Designing a minibinder for a Methylobacterium DUF6916 protein

The target is a DUF6916 domain-containing protein from Methylobacterium.

Target sequence: MTLSLGTLSAALFSPLVGEECRLGSPDHTAVAVTLAQCREYPRSTIPGSARTAFSLIFTCPEDTVGGFTGGPCVLTHPTLAEIEPFHVERILAVGYPAGTVALQALFN

Starting binder sequence: SSNYKLVAESEIKDGDLILTGELYVDEDDKDDLYYIEVKKEWVTEKGGEVDLQTLYLRKGLKGKSEEELKKIVDDKLKEFLLNLVKPYLNQ

Predicted complex (target, then binder):
Amino acid sequence: MTLSLGTLSAALFSPLVGEECRLGSPDHTAVAVTLAQCREYPRSTIPGSARTAFSLIFTCPEDTVGGFTGGPCVLTHPTLAEIEPFHVERILAVGYPAGTVALQALFN
Amino acid sequence: SSNYKLVAESEIKDGDLILTGELYVDEDDKDDLYYIEVKKEWVTEKGGEVDLQTLYLRKGLKGKSEEELKKIVDDKLKEFLLNLVKPYLNQ
């Protein structure tokens, strides 16, 4: 069963913070990343939505992602059901050690 | 220390929603590094705040014209609107 993007919530991912996952795309081989952060943003929640807005930040060493800057990705982890591809984008790694690449997914 | 210069900007307003995009270049030019700061803000009579702010990494923009850089920011705001403000269209 494939989870749709509208059914995802921070609660699904918060237990996985600190764990290794894989991010793949149609254009790239899956790469190992760490789910470094799962954070809710109640103020960013669309009015009337049942889902609180949240973000995922994945980290990896700087040599892991090549030239990837953003695109649809498939996240996999042994404890997760299949999830529809969702947009992931490289961001500045503010607050992470030197040599860290940060990748973000936002859900509204 | 790094020097960042604003080289393009754009804005989308829809009622009380404001999306702002600002493209900066690292003037050290170590890796042809740019970033786009996108801010999502809700503004009301009682005031409002930026409730989401993200800095997207970009590379390879050296030599682009002001028009090209403006289009990059415009396109990013449109993409941000489609992917974050309207995620339920795909649900």

All structures and binding effects described here come from computation, not measurement.

Would K40I strengthen how the binder grips the target? No, it is predicted to weaken the grip greatly. In the starting design, K40 on the binder's third strand hydrogen-bonds to the backbone of the target's S44. Isoleucine has no side-chain donor, and the variant cannot be placed reliably on the target, which suggests that this polar link helps anchor the binder. The starting design remains the running best.

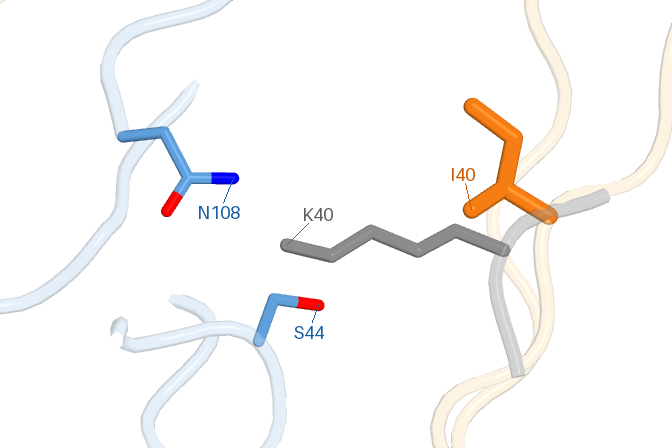
K40I near target S44 and N108, with the variant laid onto the earlier design's pose, the old side chain gray, the new one orange and target residues blue. Throughout, dashed lines are the polar contacts of just the one model drawn; the description keeps to bonds found in a majority of the models.

Does L52M affect how the binder binds the target? It seems to: predicted binding weakens. L52, on the binder's fourth strand, rests against the target's Y41. Methionine is also hydrophobic, but longer and more flexible, and with it no dependable pose emerges. The contacts do not reveal why so mild a change matters, and leucine stays.

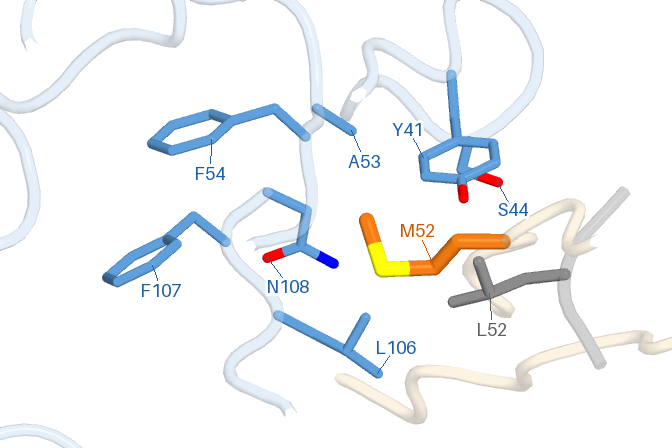
L52M with target residues including Y41, S44 and L106.

Compared with the running best, does the E49R version have improved binding? No, predicted binding declines sharply. E49, in a binder loop, forms a salt bridge with the target's R43. Arginine would replace that attraction with repulsion between positive charges, a likely reason why the modelled complex becomes uncertain. Glutamate is kept.

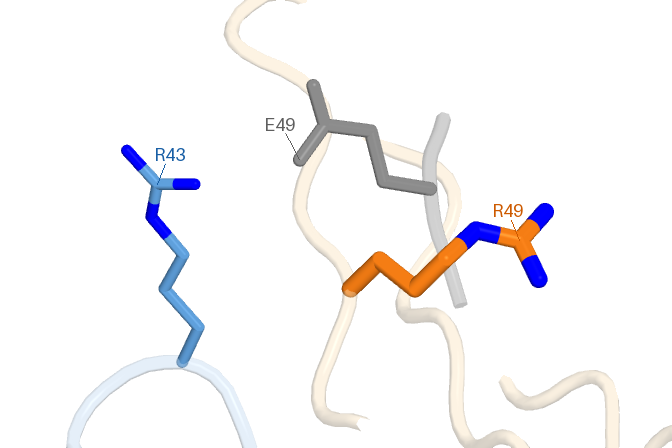
E49R with the target's R43.

Is the Y56K variant an improvement over the running best? No, it is predicted to be a large step backward. The ring of Y56, on the binder's fourth strand, lies against the target's E89 and I91. Lysine might seem a good partner for E89, but the variant finds no convincing placement. A thin, charged chain probably cannot replace the ring's fit against these residues, so the change is dropped.

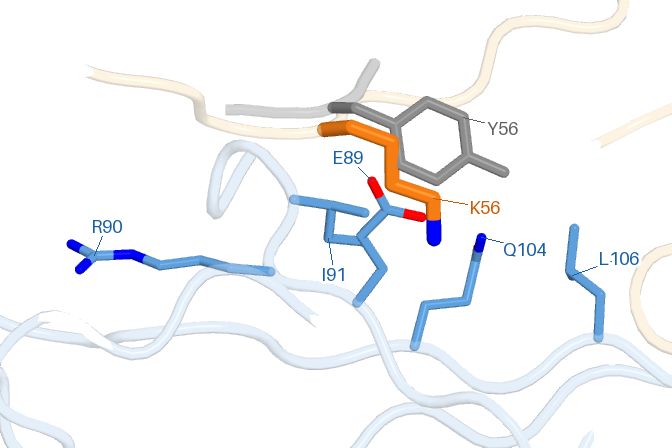
Y56K, laid onto the earlier design's pose, with target residues including E89, R90 and I91.

Would L52Q strengthen the binder's grip? No, predicted binding stays roughly where it was. Glutamine gives up leucine's contact with the target's Y41, finds no lasting partner, and the binder shifts. Binder W42 gains a hydrogen bond to the backbone of target S44 and contacts with S44 and I46. Meanwhile, binder D51 loses its contact with target R43, and binder T54 and L55 lose their hydrogen bonds to target Q104 and L92.

These gains and losses may cancel. Since polar glutamine is tolerated where methionine is not, hydrophobicity alone cannot explain position 52. The running best is unchanged.

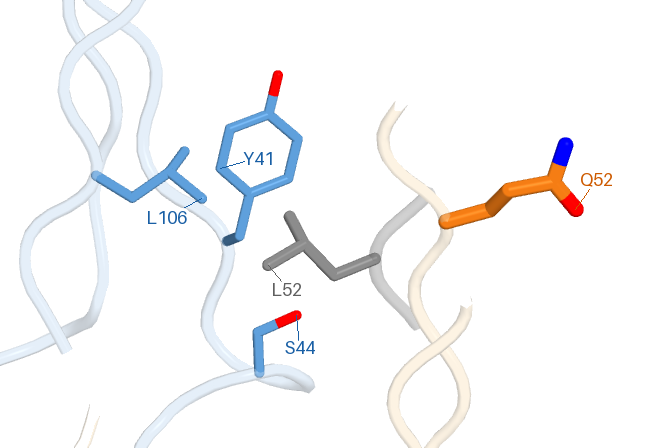
L52Q with the target's Y41, S44 and L106.

Does P87F affect binding to the target? It seems to: the computed binding is weaker. P87, in the binder's helix, touches N108, the last residue of the target. With phenylalanine the binder has no well-defined position. The ring may be too bulky here, or proline's constraint on the backbone may matter. The change is set aside.

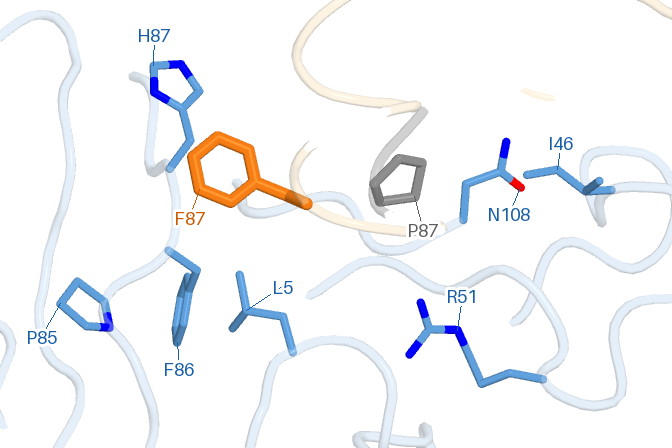
P87F with target residues including L5, I46, R51 and N108.

Does the P87L version bind better than the running best? No, binding is predicted to decline. Leucine is smaller than phenylalanine, yet it too leaves the pose in doubt, so trouble at this position is not peculiar to an aromatic ring. Both replacements are larger than proline and free the backbone, and either effect could disturb how the helix meets the target's N108. Proline stays.

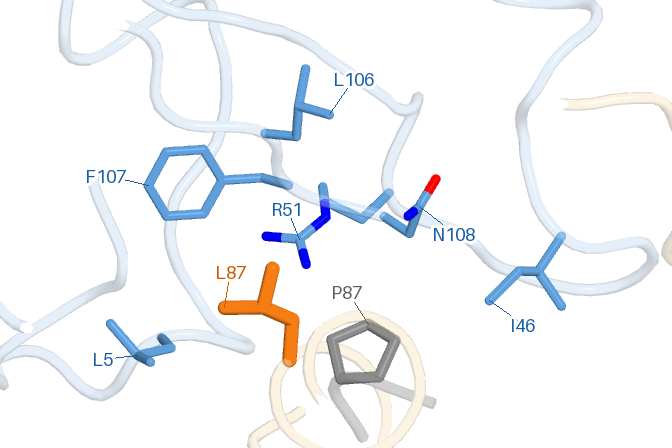
P87L with target residues including L106, F107 and N108.

Is the Y56W variant an improvement for binding the target? No, the prediction is a major step backward. Tryptophan keeps an aromatic ring where the binder meets the target's E89 and I91, but no trustworthy complex results. Taken with Y56K, this suggests that the site suits tyrosine's particular size and shape, and tyrosine is retained.

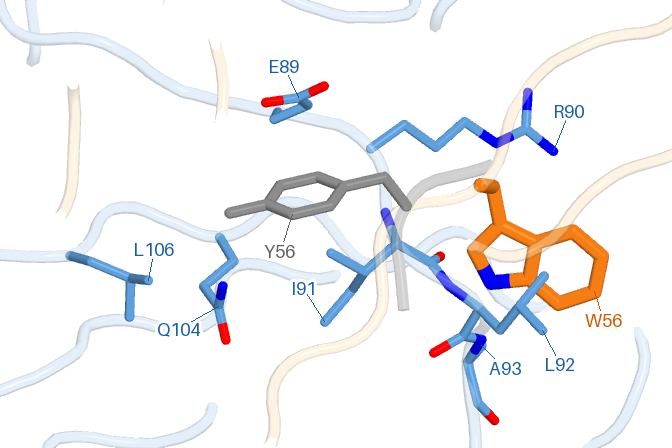
Y56W, laid onto the earlier design's pose, with target residues including E89, I91 and Q104.

Would Y35E tighten the binder's hold? No, it is expected to weaken it. Y35, on the binder's third strand, leans on the target's L92. Glutamate puts a charge where a ring covered a nonpolar side chain, and the variant has no clear docking position. L92 probably prefers a hydrophobic neighbor here, so the starting design still stands.

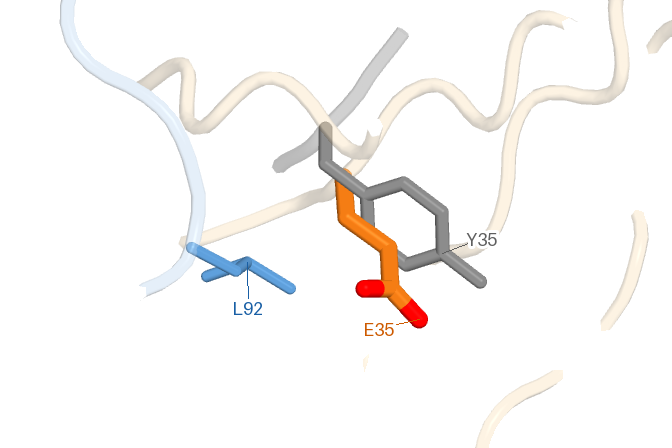
Y35E with the target's L92.

Does R58L affect how the binder binds? It seems to: predicted binding improves. R58, on the binder's fourth strand, forms a salt bridge with the target's E89, whereas leucine makes no persistent target contact. Elsewhere, binder K40 gains a hydrogen bond to target N108, and binder W42 settles against target S44 and hydrogen-bonds to its backbone. Binder L57 loses contact with target L92.

The benefit therefore looks indirect, perhaps a better seating of the binder. The lost salt bridge may be dispensable because binder K76 also pairs with E89. R58L is carried forward, and this variant becomes the running best.

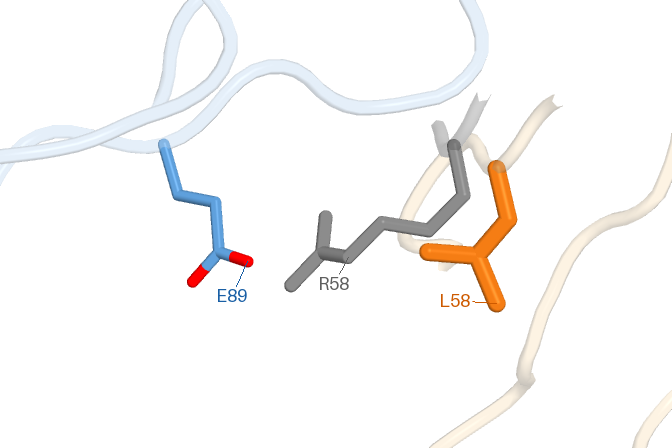
R58L with the target's E89.

Compared with the running best, does the L89Q version have improved binding? No, computed binding declines. In the running best, L89 near the end of the binder's helix touches the target's I46, and glutamine does not maintain that contact. Binder D51 loses a hydrogen bond to the backbone of target R43, and binder L84 loses its contacts with target H87 and N108.

New contacts, from binder D51 to target S44 and from binder N83 to target H87, apparently do not compensate. Leucine's nonpolar contact may help hold the helix in place, and it is kept.

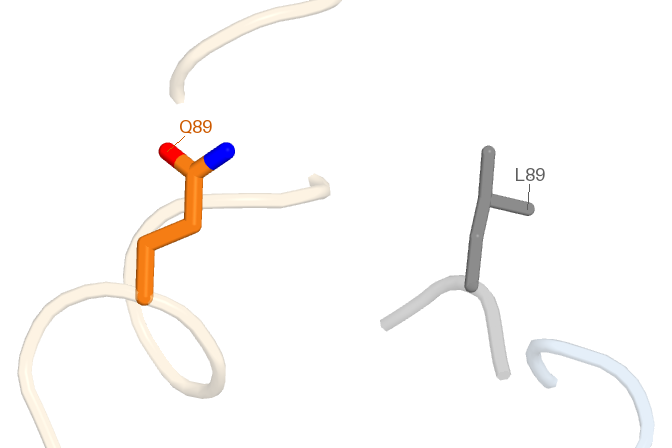
L89Q, with the old binder laid onto the new pose and no target residue close enough to be drawn.

Is the D51F variant an improvement over the running best? No, it is a long step backward in predicted binding. D51, in a binder loop, now nestles against the target's Y41 and R43, hydrogen-bonding to the backbone of R43 and to both the backbone and side chain of S44. Phenylalanine cannot offer aspartate's oxygens to this target loop, which probably explains why no reliable pose remains. The change is not kept.

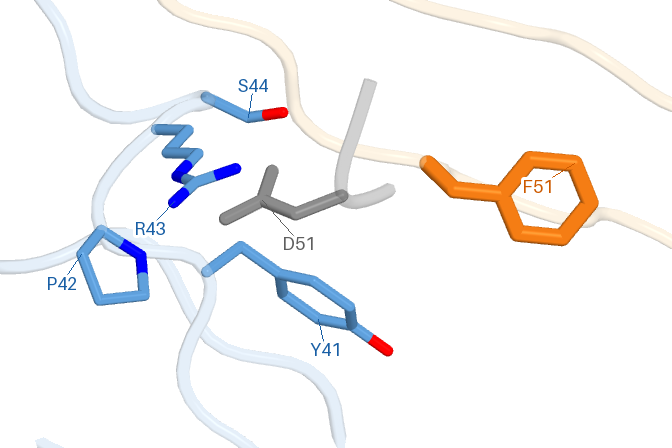
D51F, laid onto the earlier design's pose, with the target's Y41, P42, R43 and S44.

Would D51I strengthen the grip? No, it is predicted to weaken it severely. Isoleucine is closer to aspartate in size, yet the binder's placement is again unresolved. Both replacements remove the negative charge and the side-chain hydrogen bonding, so the target's R43 and S44 seem to need a polar partner here. Aspartate stays.

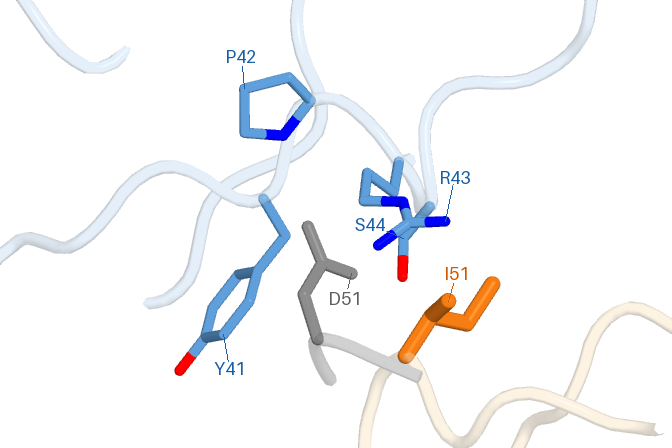
D51I with the target's Y41, P42, R43 and S44.

Does L89F affect binding to the target? It seems to: modelled binding weakens. Phenylalanine preserves the contact with the target's I46, and binder Y88 even gains one with target F107, so the contacts do not account for the decline. With both glutamine and phenylalanine faring worse, the position may favor leucine's shape as well as its nonpolar character. Leucine is retained.

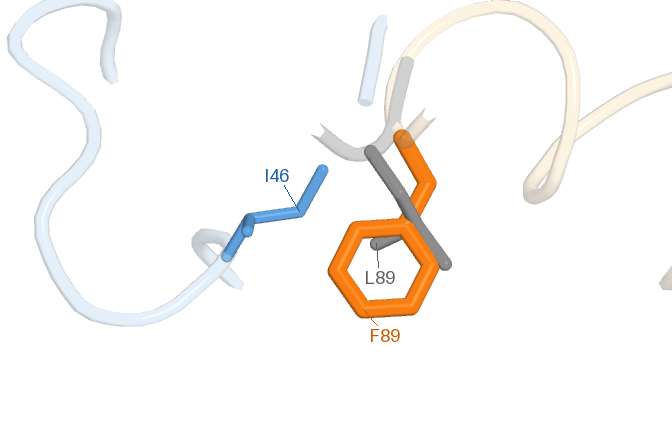
L89F with the target's I46.

Does the Y88W version have improved binding over the running best? No, predicted binding declines. Y88, in the binder's helix, lies against the target's N108. Tryptophan keeps that contact and also reaches target L5, G6, R51 and F107. However, on the binder's fourth strand, Y56 loses contact with target I91 and L57 loses its backbone hydrogen bond with target R90.

The larger ring may gain its local contacts at the cost of pulling that strand out of position. The change is dropped.

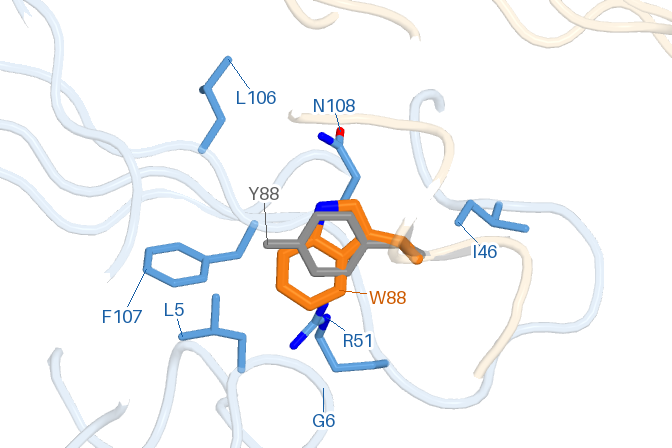
Y88W with target residues including L5, G6, R51, F107 and N108.

Is the L55R variant an improvement over the running best? Yes, it is a predicted improvement. L55, on the binder's fourth strand, forms a backbone-to-backbone hydrogen bond with the target's L92 and rests against that residue. Arginine does both as well, plausibly using its long carbon stem for the nonpolar contact. The unchanged contacts leave the gain unexplained. L55R joins R58L in the running best.

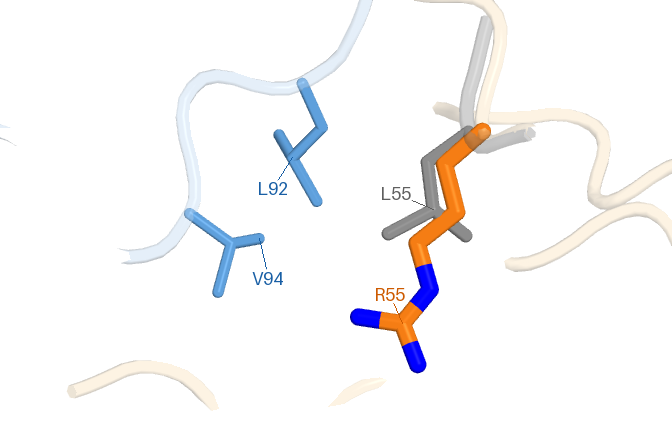
L55R with the target's L92 and V94.

Would K76L strengthen how the binder grips the target? No, a far weaker grip is predicted. K76, in the binder's helix, forms a salt bridge with the target's E89, and with leucine there the complex has no credible arrangement. With R58 already gone, the change probably leaves E89 without a positive partner and close to the binder's negative E79. Lysine is kept.

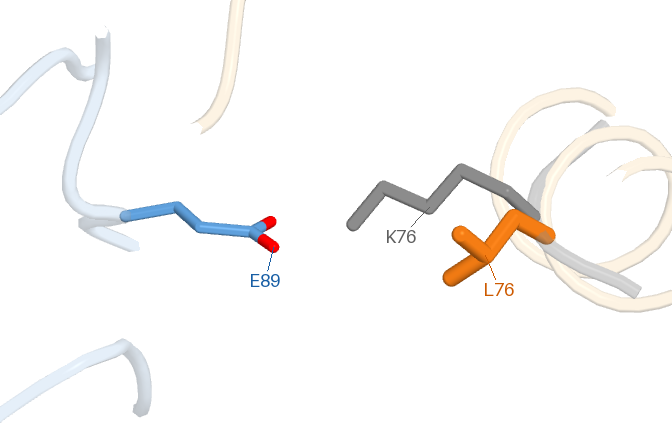
K76L, laid onto the earlier design's pose, with the target's E89.

Does L57Y affect how the binder binds the target? It seems to: computed binding improves. L57, on the binder's fourth strand, shares a backbone hydrogen bond with the target's R90 and touches R90 and I91. Tyrosine keeps all of this and extends to target L92, restoring a contact lost with R58L. The longer ring probably covers more of this stretch without upsetting the backbone pairing. L57Y is added to the running best.

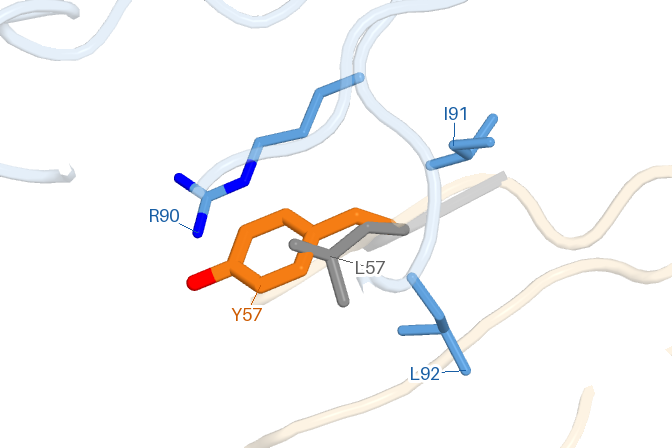
L57Y with the target's R90, I91 and L92.

Compared with the running best, does the W42Y version have improved binding? No, binding is predicted to decline. W42, on the binder's third strand, lies along the target's S44, I46 and P47 and hydrogen-bonds to the backbone of S44. Tyrosine keeps the ring contacts and adds target T45, while binder K40 and T54 gain contacts with target N108 and I91, respectively. The hydrogen bond disappears, though, and may be worth more than these additions. Tryptophan stays.

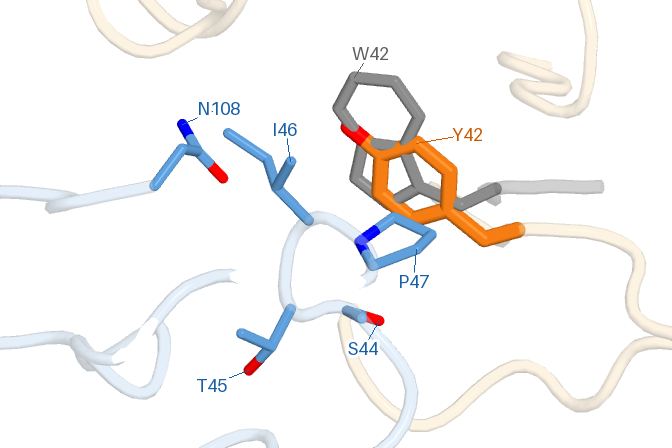
W42Y with the target's S44, T45, I46, P47 and N108.

The best design overall carries L55R, L57Y and R58L, all on the fourth strand. It is predicted to bind far better than the starting design, with a confidently modelled interface.

Final binder sequence: SSNYKLVAESEIKDGDLILTGELYVDEDDKDDLYYIEVKKEWVTEKGGEVDLQTRYYLKGLKGKSEEELKKIVDDKLKEFLLNLVKPYLNQ

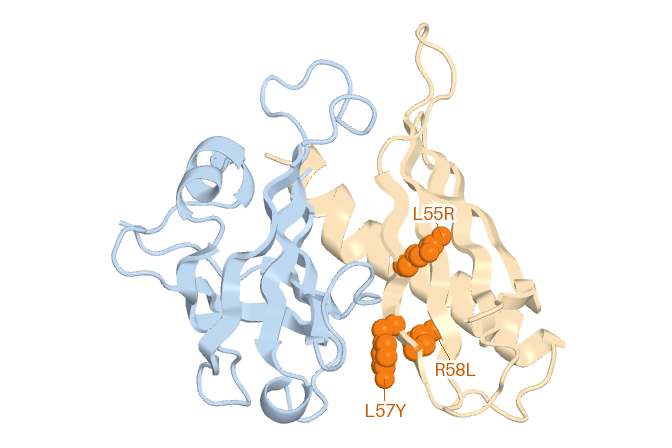
The whole final complex, with the target pale blue, the binder pale orange and the side chains that differ from the start shown as orange spheres.

The predictions favor a binder strand that pairs with the backbone of the target's R90 and L92. Along this stretch they favor tyrosine at binder positions 35, 56 and 57, arginine at 55 and leucine at 58. The target's E89 appears to need a positive partner, supplied by binder K76. At the target loop from Y41 to P47, they favor acidic residues at binder positions 49 and 51, and the hydrogen bonds that binder K40 and W42 make to the S44 backbone. In the binder's helix, P87, Y88 and L89 are preferred over every replacement tried, near the target's C-terminal end and I46.

The predictions argue against a positive charge facing the target's R43, hydrophobic replacements for the binder's K40, D51 or K76, and glutamate in place of its Y35. They also argue against enlarging the rings at binder positions 56 and 88. Extra contacts are favored where, as with L57Y, the existing hydrogen bonds and strand pairing survive.